The target is adenosylmethionine decarboxylase from Gammaproteobacteria.

Target sequence: MSTRSSNRRHAALAGRHLLIECFGGHADLDAETLESLLRASAAAGGATVLSCHLHGFGAGRGVTGVALLAESHITVHTWPERGYAAFDVFMCGNCEARQAATIIEQAVPGATVDIHAVDRPRSGDRP

Starting nanobody, numbered sequentially along the chain: EVQLLESGGGLVQAGDSLRLSCAASGRTFSLLKMGWFRQAPGKEREFVAAIGPSGSKTYYADSVKGRFTISRDNAKNTVYLQMNSLKPEDTAIYYCAALTPLNKGDYYEASKYAYWGQGTQVTVSS

In silico complex, binder last:
Amino acid sequence: MSTRSSNRRHAALAGRHLLIECFGGHADLDAETLESLLRASAAAGGATVLSCHLHGFGAGRGVTGVALLAESHITVHTWPERGYAAFDVFMCGNCEARQAATIIEQAVPGATVDIHAVDRPRSGDRP
Amino acid sequence: EVQLLESGGGLVQAGDSLRLSCAASGRTFSLLKMGWFRQAPGKEREFVAAIGPSGSKTYYADSVKGRFTISRDNAKNTVYLQMNSLKPEDTAIYYCAALTPLNKGDYYEASKYAYWGQGTQVTVSS
Repeated sequence: MSTRSSNRRHAALAGRHLLIECFGGHADLDAETLESLLRASAAAGGATVLSCHLHGFGAGRGVTGVALLAESHITVHTWPERGYAAFDVFMCGNCEARQAATIIEQAVPGATVDIHAVDRPRSGDRP
Repeated sequence: EVQLLESGGGLVQAGDSLRLSCAASGRTFSLLKMGWFRQAPGKEREFVAAIGPSGSKTYYADSVKGRFTISRDNAKNTVYLQMNSLKPEDTAIYYCAALTPLNKGDYYEASKYAYWGQGTQVTVSS
């Protein structure tokens, strides 16, 4: 009997990196709320949080942060003055990166959210 | 929309303990800032305790500090209030309440909370 489940999973084991552009209220979330959002997103994707670190730059200046995962990471950086927040969800293996992105989208109903997906390592064109 | 349901109230004697629970609906529970308020007969609603979305930050009214402990279990969508060393002056209806993720308001201010439970009665006899 072949290792058919292993073969089926080789391309699926490539890491999925979602670049998430949020225009609207995500930019105004405080560091405390962003930490909980990163942790909830990781859990929805089936990932394990090892540590979570966020830094607020002061009133009206935004937040930068990271959730370090056993499966890679989720990051955030916000620009309240531009109404913009950038998240990235990088998960490998059997994780559900799209489920993590869904949590981020749902955190601020009515925000405009644009998602670009990249497989890593890249397949197709060239290395 | 968030729906909140308190439980665990009752009649107890001074010195007793009670644990209140607040069950929340919604997939965004882990983003909510949560609070407990109480209202005694003939008095205005007052702040008791609050907890941040992750549970790492907690806040207490001076009158309950050291006796009450707020906690949360985000996997169960539940907030708890452990009330120890109860006094007759703790007699009140206890309300669970939630701030939205976008609200950066003061945890202490009832007018900032968007969602409220129906309340659970706690009566402490002398």

All structures and effects on binding here are computed, not measured, and reflect how a structure prediction model judges the interface.

## Round 1: Position 101

Suppose the nanobody takes P to H at position 101, in CDR3. Is that an upgrade for binding?

Prediction: No, a large downgrade is expected. P101 only grazes the target's L29, T33 and A107, yet with histidine there the nanobody cannot be placed on the target with confidence. Proline's rigid ring may hold the loop in shape, or histidine may be too bulky for the space. The starting design stays.

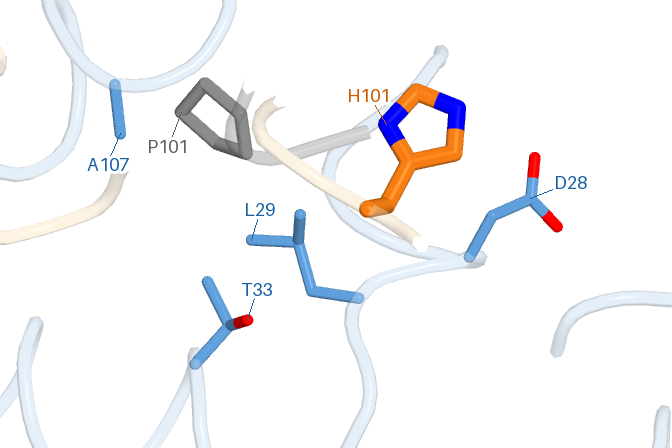
P to H at position 101 near target D28, L29, T33 and A107, with the old side chain in gray, the new one in orange and target residues in blue. In every panel, a dashed line is a polar contact in that particular model; only those that persist from model to model count as bonds in the text.

## Round 2: Position 102

Is it true that L to F at position 102, in CDR3, leaves binding unaffected?

Prediction: Yes, modelled binding is essentially unaffected. Leucine rests against the target's G25 and V108. Phenylalanine keeps both and adds L29, while the nanobody's K104 stops packing against target D28. This patch appears to accept either hydrophobic side chain, and leucine is retained.

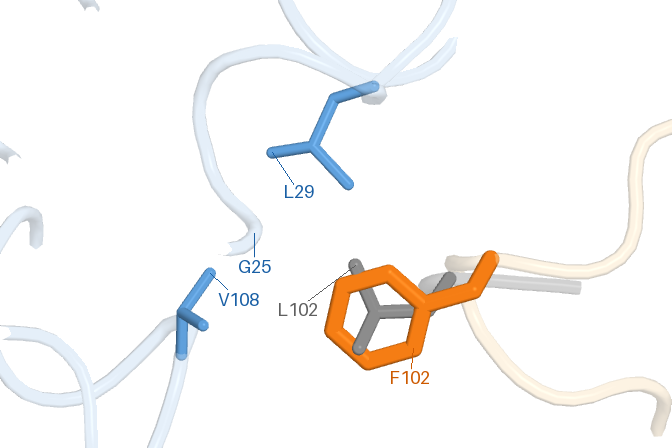
L to F at position 102, with target G25, L29 and V108.

## Round 3: Position 30

Can a variant with S to A at position 30, in CDR1, out-bind the best design so far?

Prediction: No, it is predicted to tie. The backbone of S30 hydrogen bonds to target S36, whereas alanine only brushes S36 and A40. Elsewhere, the nanobody's R27 gains a hydrogen bond to target Q99 and packing against I103, and its T28 settles against target Q106. These gains may offset the lost bond. Serine stays.

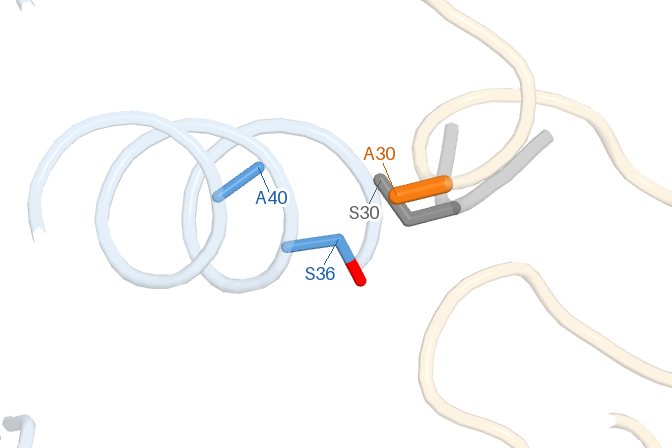
S to A at position 30, with target S36 and A40.

## Round 4: Positions 56, 57 and 106

Suppose three mutations arrive together: S to R at position 56 and K to N at position 57 in CDR2, and D to K at position 106 in CDR3. Is that an upgrade?

Prediction: Yes, a computed upgrade. S56 has no stable contact, but arginine forms a salt bridge with target E35. K57 only skims target E32, while asparagine hydrogen bonds to it and packs against it. Neither residue at position 106 engages the target steadily.

The nanobody's S54 also gains hydrogen bonds and packing with target E32. In exchange, its K33 loses a salt bridge to target D30, its K104 loses packing against D28, and its Y107 loses a hydrogen bond to E32. A positive charge and hydrogen bond donors plausibly suit this acidic stretch of helix, though no single mutation can take the credit. All three are carried forward.

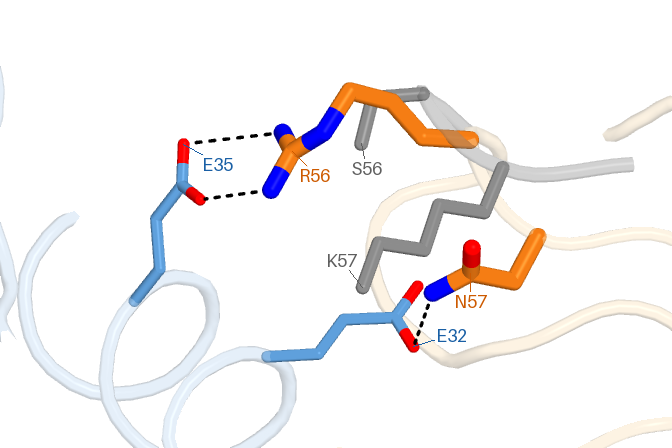
S to R at position 56 and K to N at position 57, with target E32 and E35.

## Round 5: Position 54

Is it true that S to T at position 54, in CDR2, makes no difference to binding?

Prediction: No, binding is expected to rise. Threonine keeps serine's backbone and side-chain hydrogen bonds to target E32. It gives up a backbone bond to target S36, but extends its packing from E32 to E35 and S36. The added methyl group probably fills space along the helix while the hydroxyl keeps its job. Meanwhile, the nanobody's L102 gains packing against target D28, and its L31 loses packing against S36. T54 joins the best design so far.

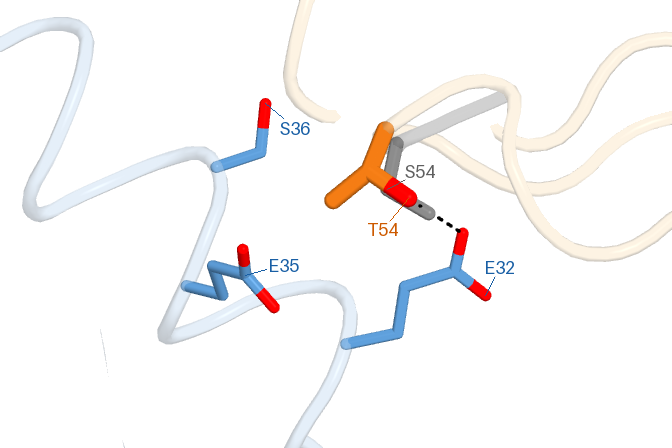
S to T at position 54, with target E32, E35 and S36.

## Round 6: Position 56

Can a variant with R to Y at position 56, in CDR2, out-bind the best design so far?

Prediction: No, its modelled binding falls far short. The salt bridge to target E35 disappears, and tyrosine makes only glancing contact with E32, E35 and R39. The nanobody's L102 also loses its packing against target D28 and L29. A neutral ring seems a poor substitute for a positive charge beside these glutamates. Arginine stays.

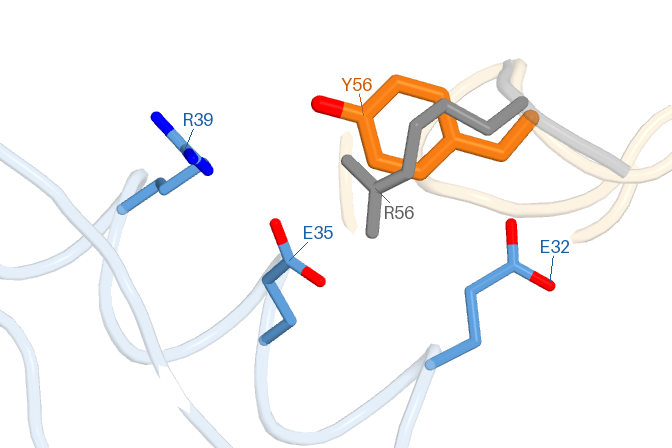
R to Y at position 56, with target E32, E35 and R39.

## Round 7: Position 27

Suppose the mutation is R to W at position 27, in CDR1. Is that an upgrade?

Prediction: No, it is predicted to be more of a wash. In the best design so far, arginine just reaches target Q106, while tryptophan lies against Q106 and A107. The broad ring adds contact without an evident benefit, so it is not kept.

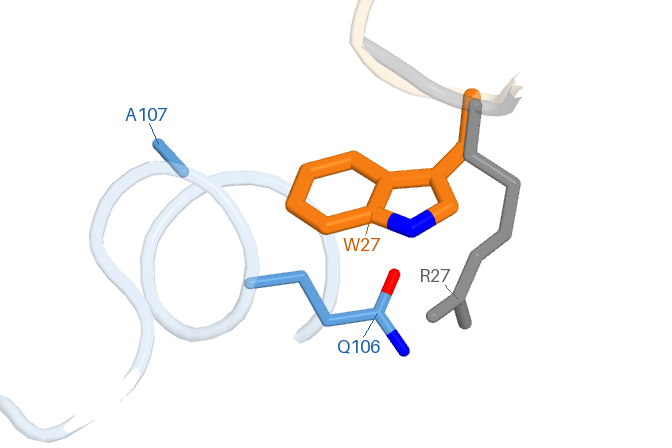
R to W at position 27, with target Q106 and A107.

## Round 8: Positions 30, 31 and 102

Is binding unaffected by combining S to K at position 30 and L to E at position 31 in CDR1 with L to G at position 102 in CDR3?

Prediction: No, computed binding drops sharply. Beforehand, the backbone of S30 bonds to target S36, L31 nestles against target T33, L37 and A107, and L102 covers target G25, D28 and L29. The variant has no reliable pose, so its contacts cannot be read.

Glutamate brings a charge to a largely nonpolar patch, glycine removes a packing side chain, and lysine adds bulk and charge. Any of these could contribute, and none is carried forward.

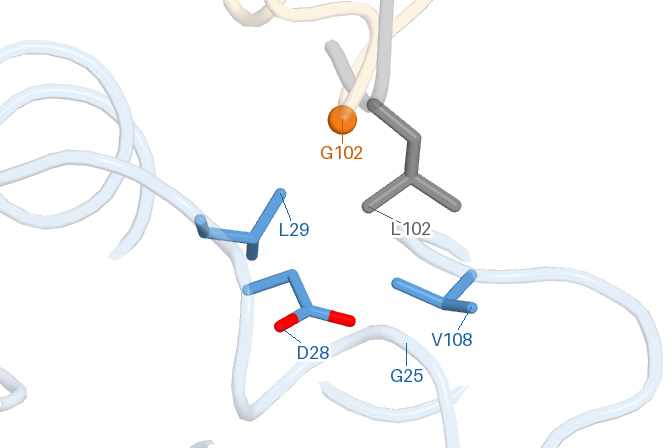
L to G at position 102, with the variant laid onto the earlier design's pose beside target G25, D28, L29 and V108.

## Round 9: Position 107

Can Y to F at position 107, in CDR3, beat the best design so far?

Prediction: No, a tie is expected. Neither ring holds a steady contact with the target. The tyrosine's hydrogen bond to target E32 has been absent since round 4, which may be why its hydroxyl is dispensable here. Tyrosine remains.

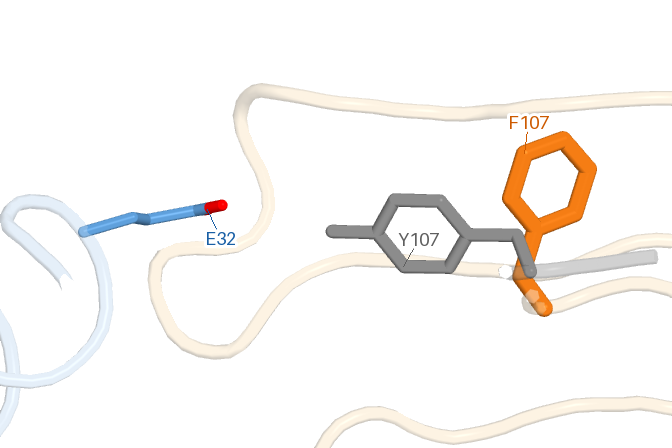
Y to F at position 107, with target E32.

## Round 10: Position 104

Suppose CDR3 takes K to F at position 104. Is that an upgrade for binding?

Prediction: No, it is a steep predicted downgrade. Lysine lightly touches target D28, and phenylalanine finds no lasting contact. The nanobody's L102 loses packing against target D28 and L29, although its L31 regains S36. Lysine may offer a useful charge near the aspartate, or help position the loop so that L102 can seat. It stays.

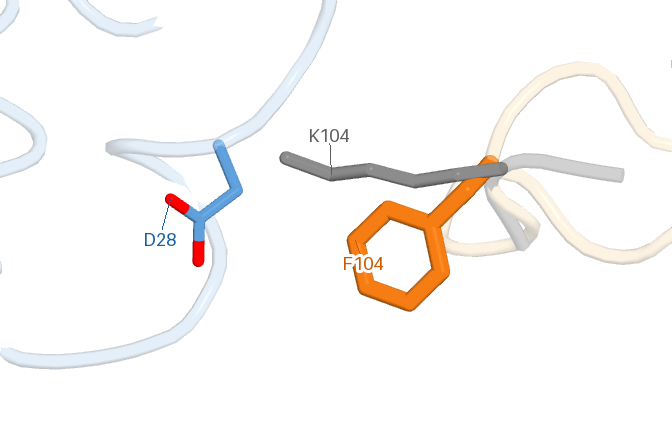
K to F at position 104, with target D28.

## Round 11: Position 32

Is it true that L to H at position 32, in CDR1, leaves binding unchanged?

Prediction: No, modelled binding rises. Neither leucine nor histidine contacts the target steadily, and the contact gained is between the neighboring L31 and target S36. An indirect effect on loop shape is possible, but the contacts do not explain the improvement well. H32 is carried forward.

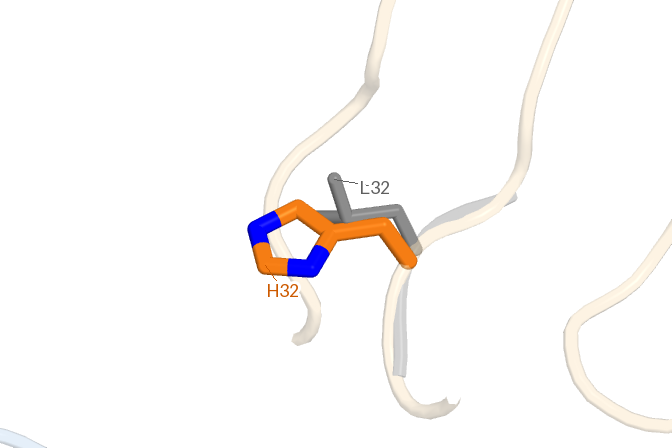
L to H at position 32, with no target residue close enough to be drawn.

## Round 12: Positions 57, 102 and 111

Can a variant with N to K at position 57 in CDR2, plus L to K at position 102 and S to E at position 111 in CDR3, out-bind the best design so far?

Prediction: No, it is expected to fall short. Position 57 trades its hydrogen bond to target E32 for a faint touch. Lysine at 102 keeps leucine's packing against target G25 but loses D28 and L29. Position 111 has no stable contact either way. This round alone cannot assign the blame, and all three mutations are dropped.

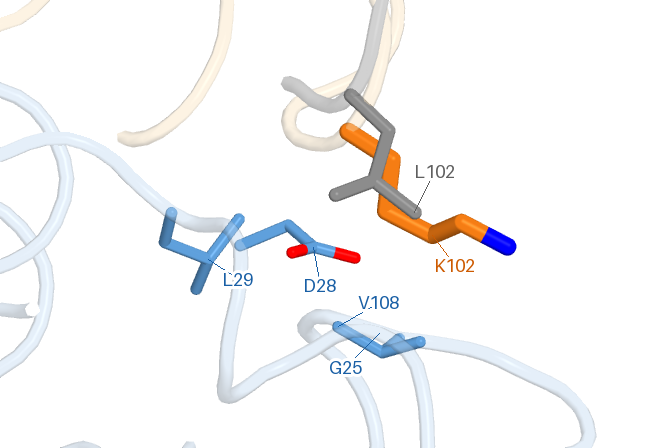
L to K at position 102, with target G25, D28, L29 and V108.

## Round 13: Position 57

Suppose N to K at position 57 is made on its own. Is that an upgrade?

Prediction: No, the computed result is a wash. The hydrogen bond to target E32 again gives way to marginal contact, so that bond appears dispensable. The loss in round 12 therefore seems to need at least one of the other mutations, with the reduced packing at position 102 the likelier cause. Asparagine stays.

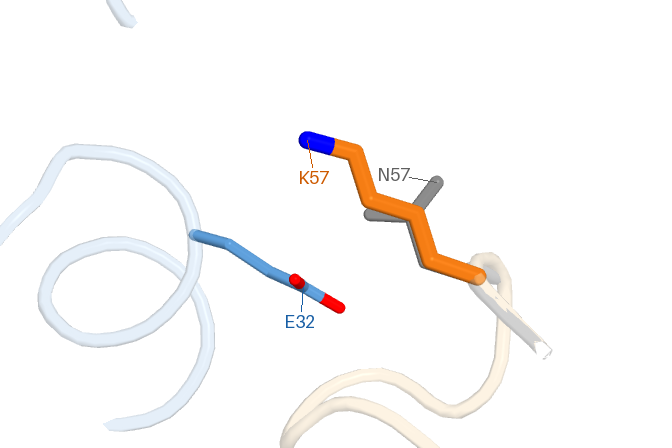
N to K at position 57, with target E32.

## Round 14: Position 114

Is it true that A to P at position 114, in CDR3, leaves binding unaffected?

Prediction: Yes, predicted binding is about the same. Neither residue has a consistent contact with the target, and this end of the loop apparently tolerates proline's restricted backbone. Alanine is retained.

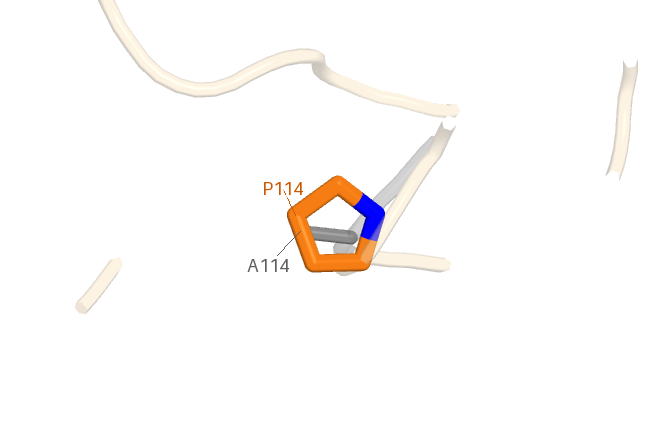
A to P at position 114, with no target residue near enough to be drawn.

## Round 15: Position 53

Can a variant with P to T at position 53, in CDR2, out-bind the best design so far?

Prediction: No, the two tie in modelled binding. Proline sits against target E32 and T33. Threonine keeps the T33 packing, bonds through its backbone to E32 and S36, and uses its hydroxyl to bond to S36 and the backbone of E32. However, the nanobody's S30 loses its backbone bond to target S36, and its L102 loses packing against D28. Gains and losses may cancel, and proline stays.

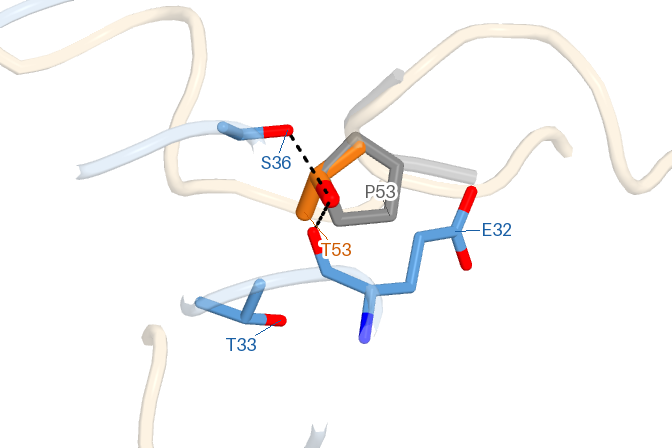
P to T at position 53, with target E32, T33 and S36.

## Round 16: Position 30

Suppose CDR1 takes S to R at position 30. Is that an upgrade for binding?

Prediction: No, a downgrade is expected. Arginine preserves the backbone hydrogen bond to target S36 and adds packing against R39 and A40. Placing its positive charge beside the target's R39 may cost more than the packing returns, which fits the tolerance of small, neutral alanine in round 3. Serine stays.

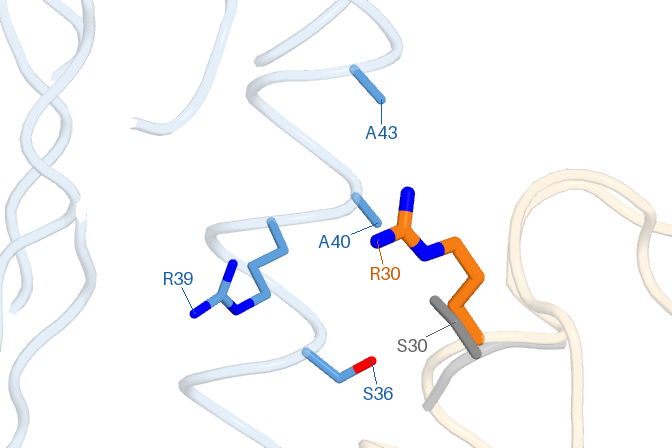
S to R at position 30, with target S36, R39, A40 and A43.

## What the predictions favor

The best design overall is predicted to bind far better than the starting nanobody, and its interface is modelled with confidence. It carries L to H at position 32, S to T at position 54, S to R at position 56, K to N at position 57 and D to K at position 106.

Final sequence: EVQLLESGGGLVQAGDSLRLSCAASGRTFSLHKMGWFRQAPGKEREFVAAIGPTGRNTYYADSVKGRFTISRDNAKNTVYLQMNSLKPEDTAIYYCAALTPLNKGKYYEASKYAYWGQGTQVTVSS

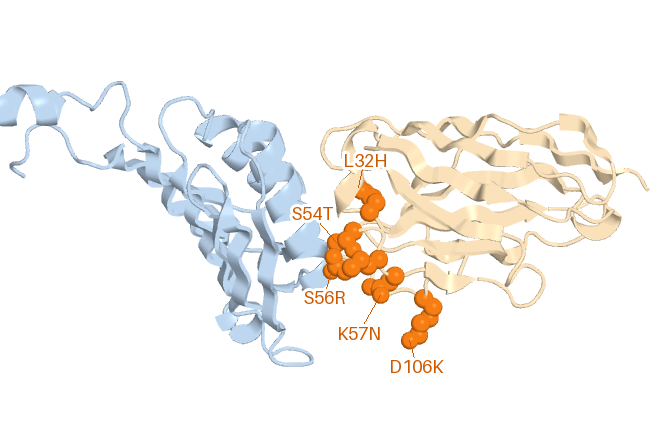
The whole final complex, with the target in pale blue, the nanobody in pale orange and the side chains that differ from the start as orange spheres.

The predictions favor a binder that meets the target's acidic residues with positive charges and hydrogen bond donors. In the final model, the nanobody's R56 pairs with target E35, its K33 pairs once more with D30, and its T54 and N57 hydrogen bond to E32. Threonine is preferred to serine at 54, while 57 also accepts lysine and 53 takes proline or threonine.

They also favor hydrophobic side chains at nanobody positions 31 and 102, with L31 against target S36, L37 and A107, and L102 against target G25, D28 and L29. Phenylalanine does about as well at 102 in the starting design. The nanobody's R27 and T28 reach the target helix bearing Q99, I103 and Q106, though 27 tolerates tryptophan. A small, neutral residue is favored at 30, and the nanobody's H32, P101 and K104 beat the alternatives tried despite little or no direct contact.

The predictions argue against arginine at 30, tyrosine at 56, histidine at 101 and phenylalanine at 104. Putting a charge at 31 or 102, or glycine at 102, also looks unfavorable, although that evidence comes only from combined mutations.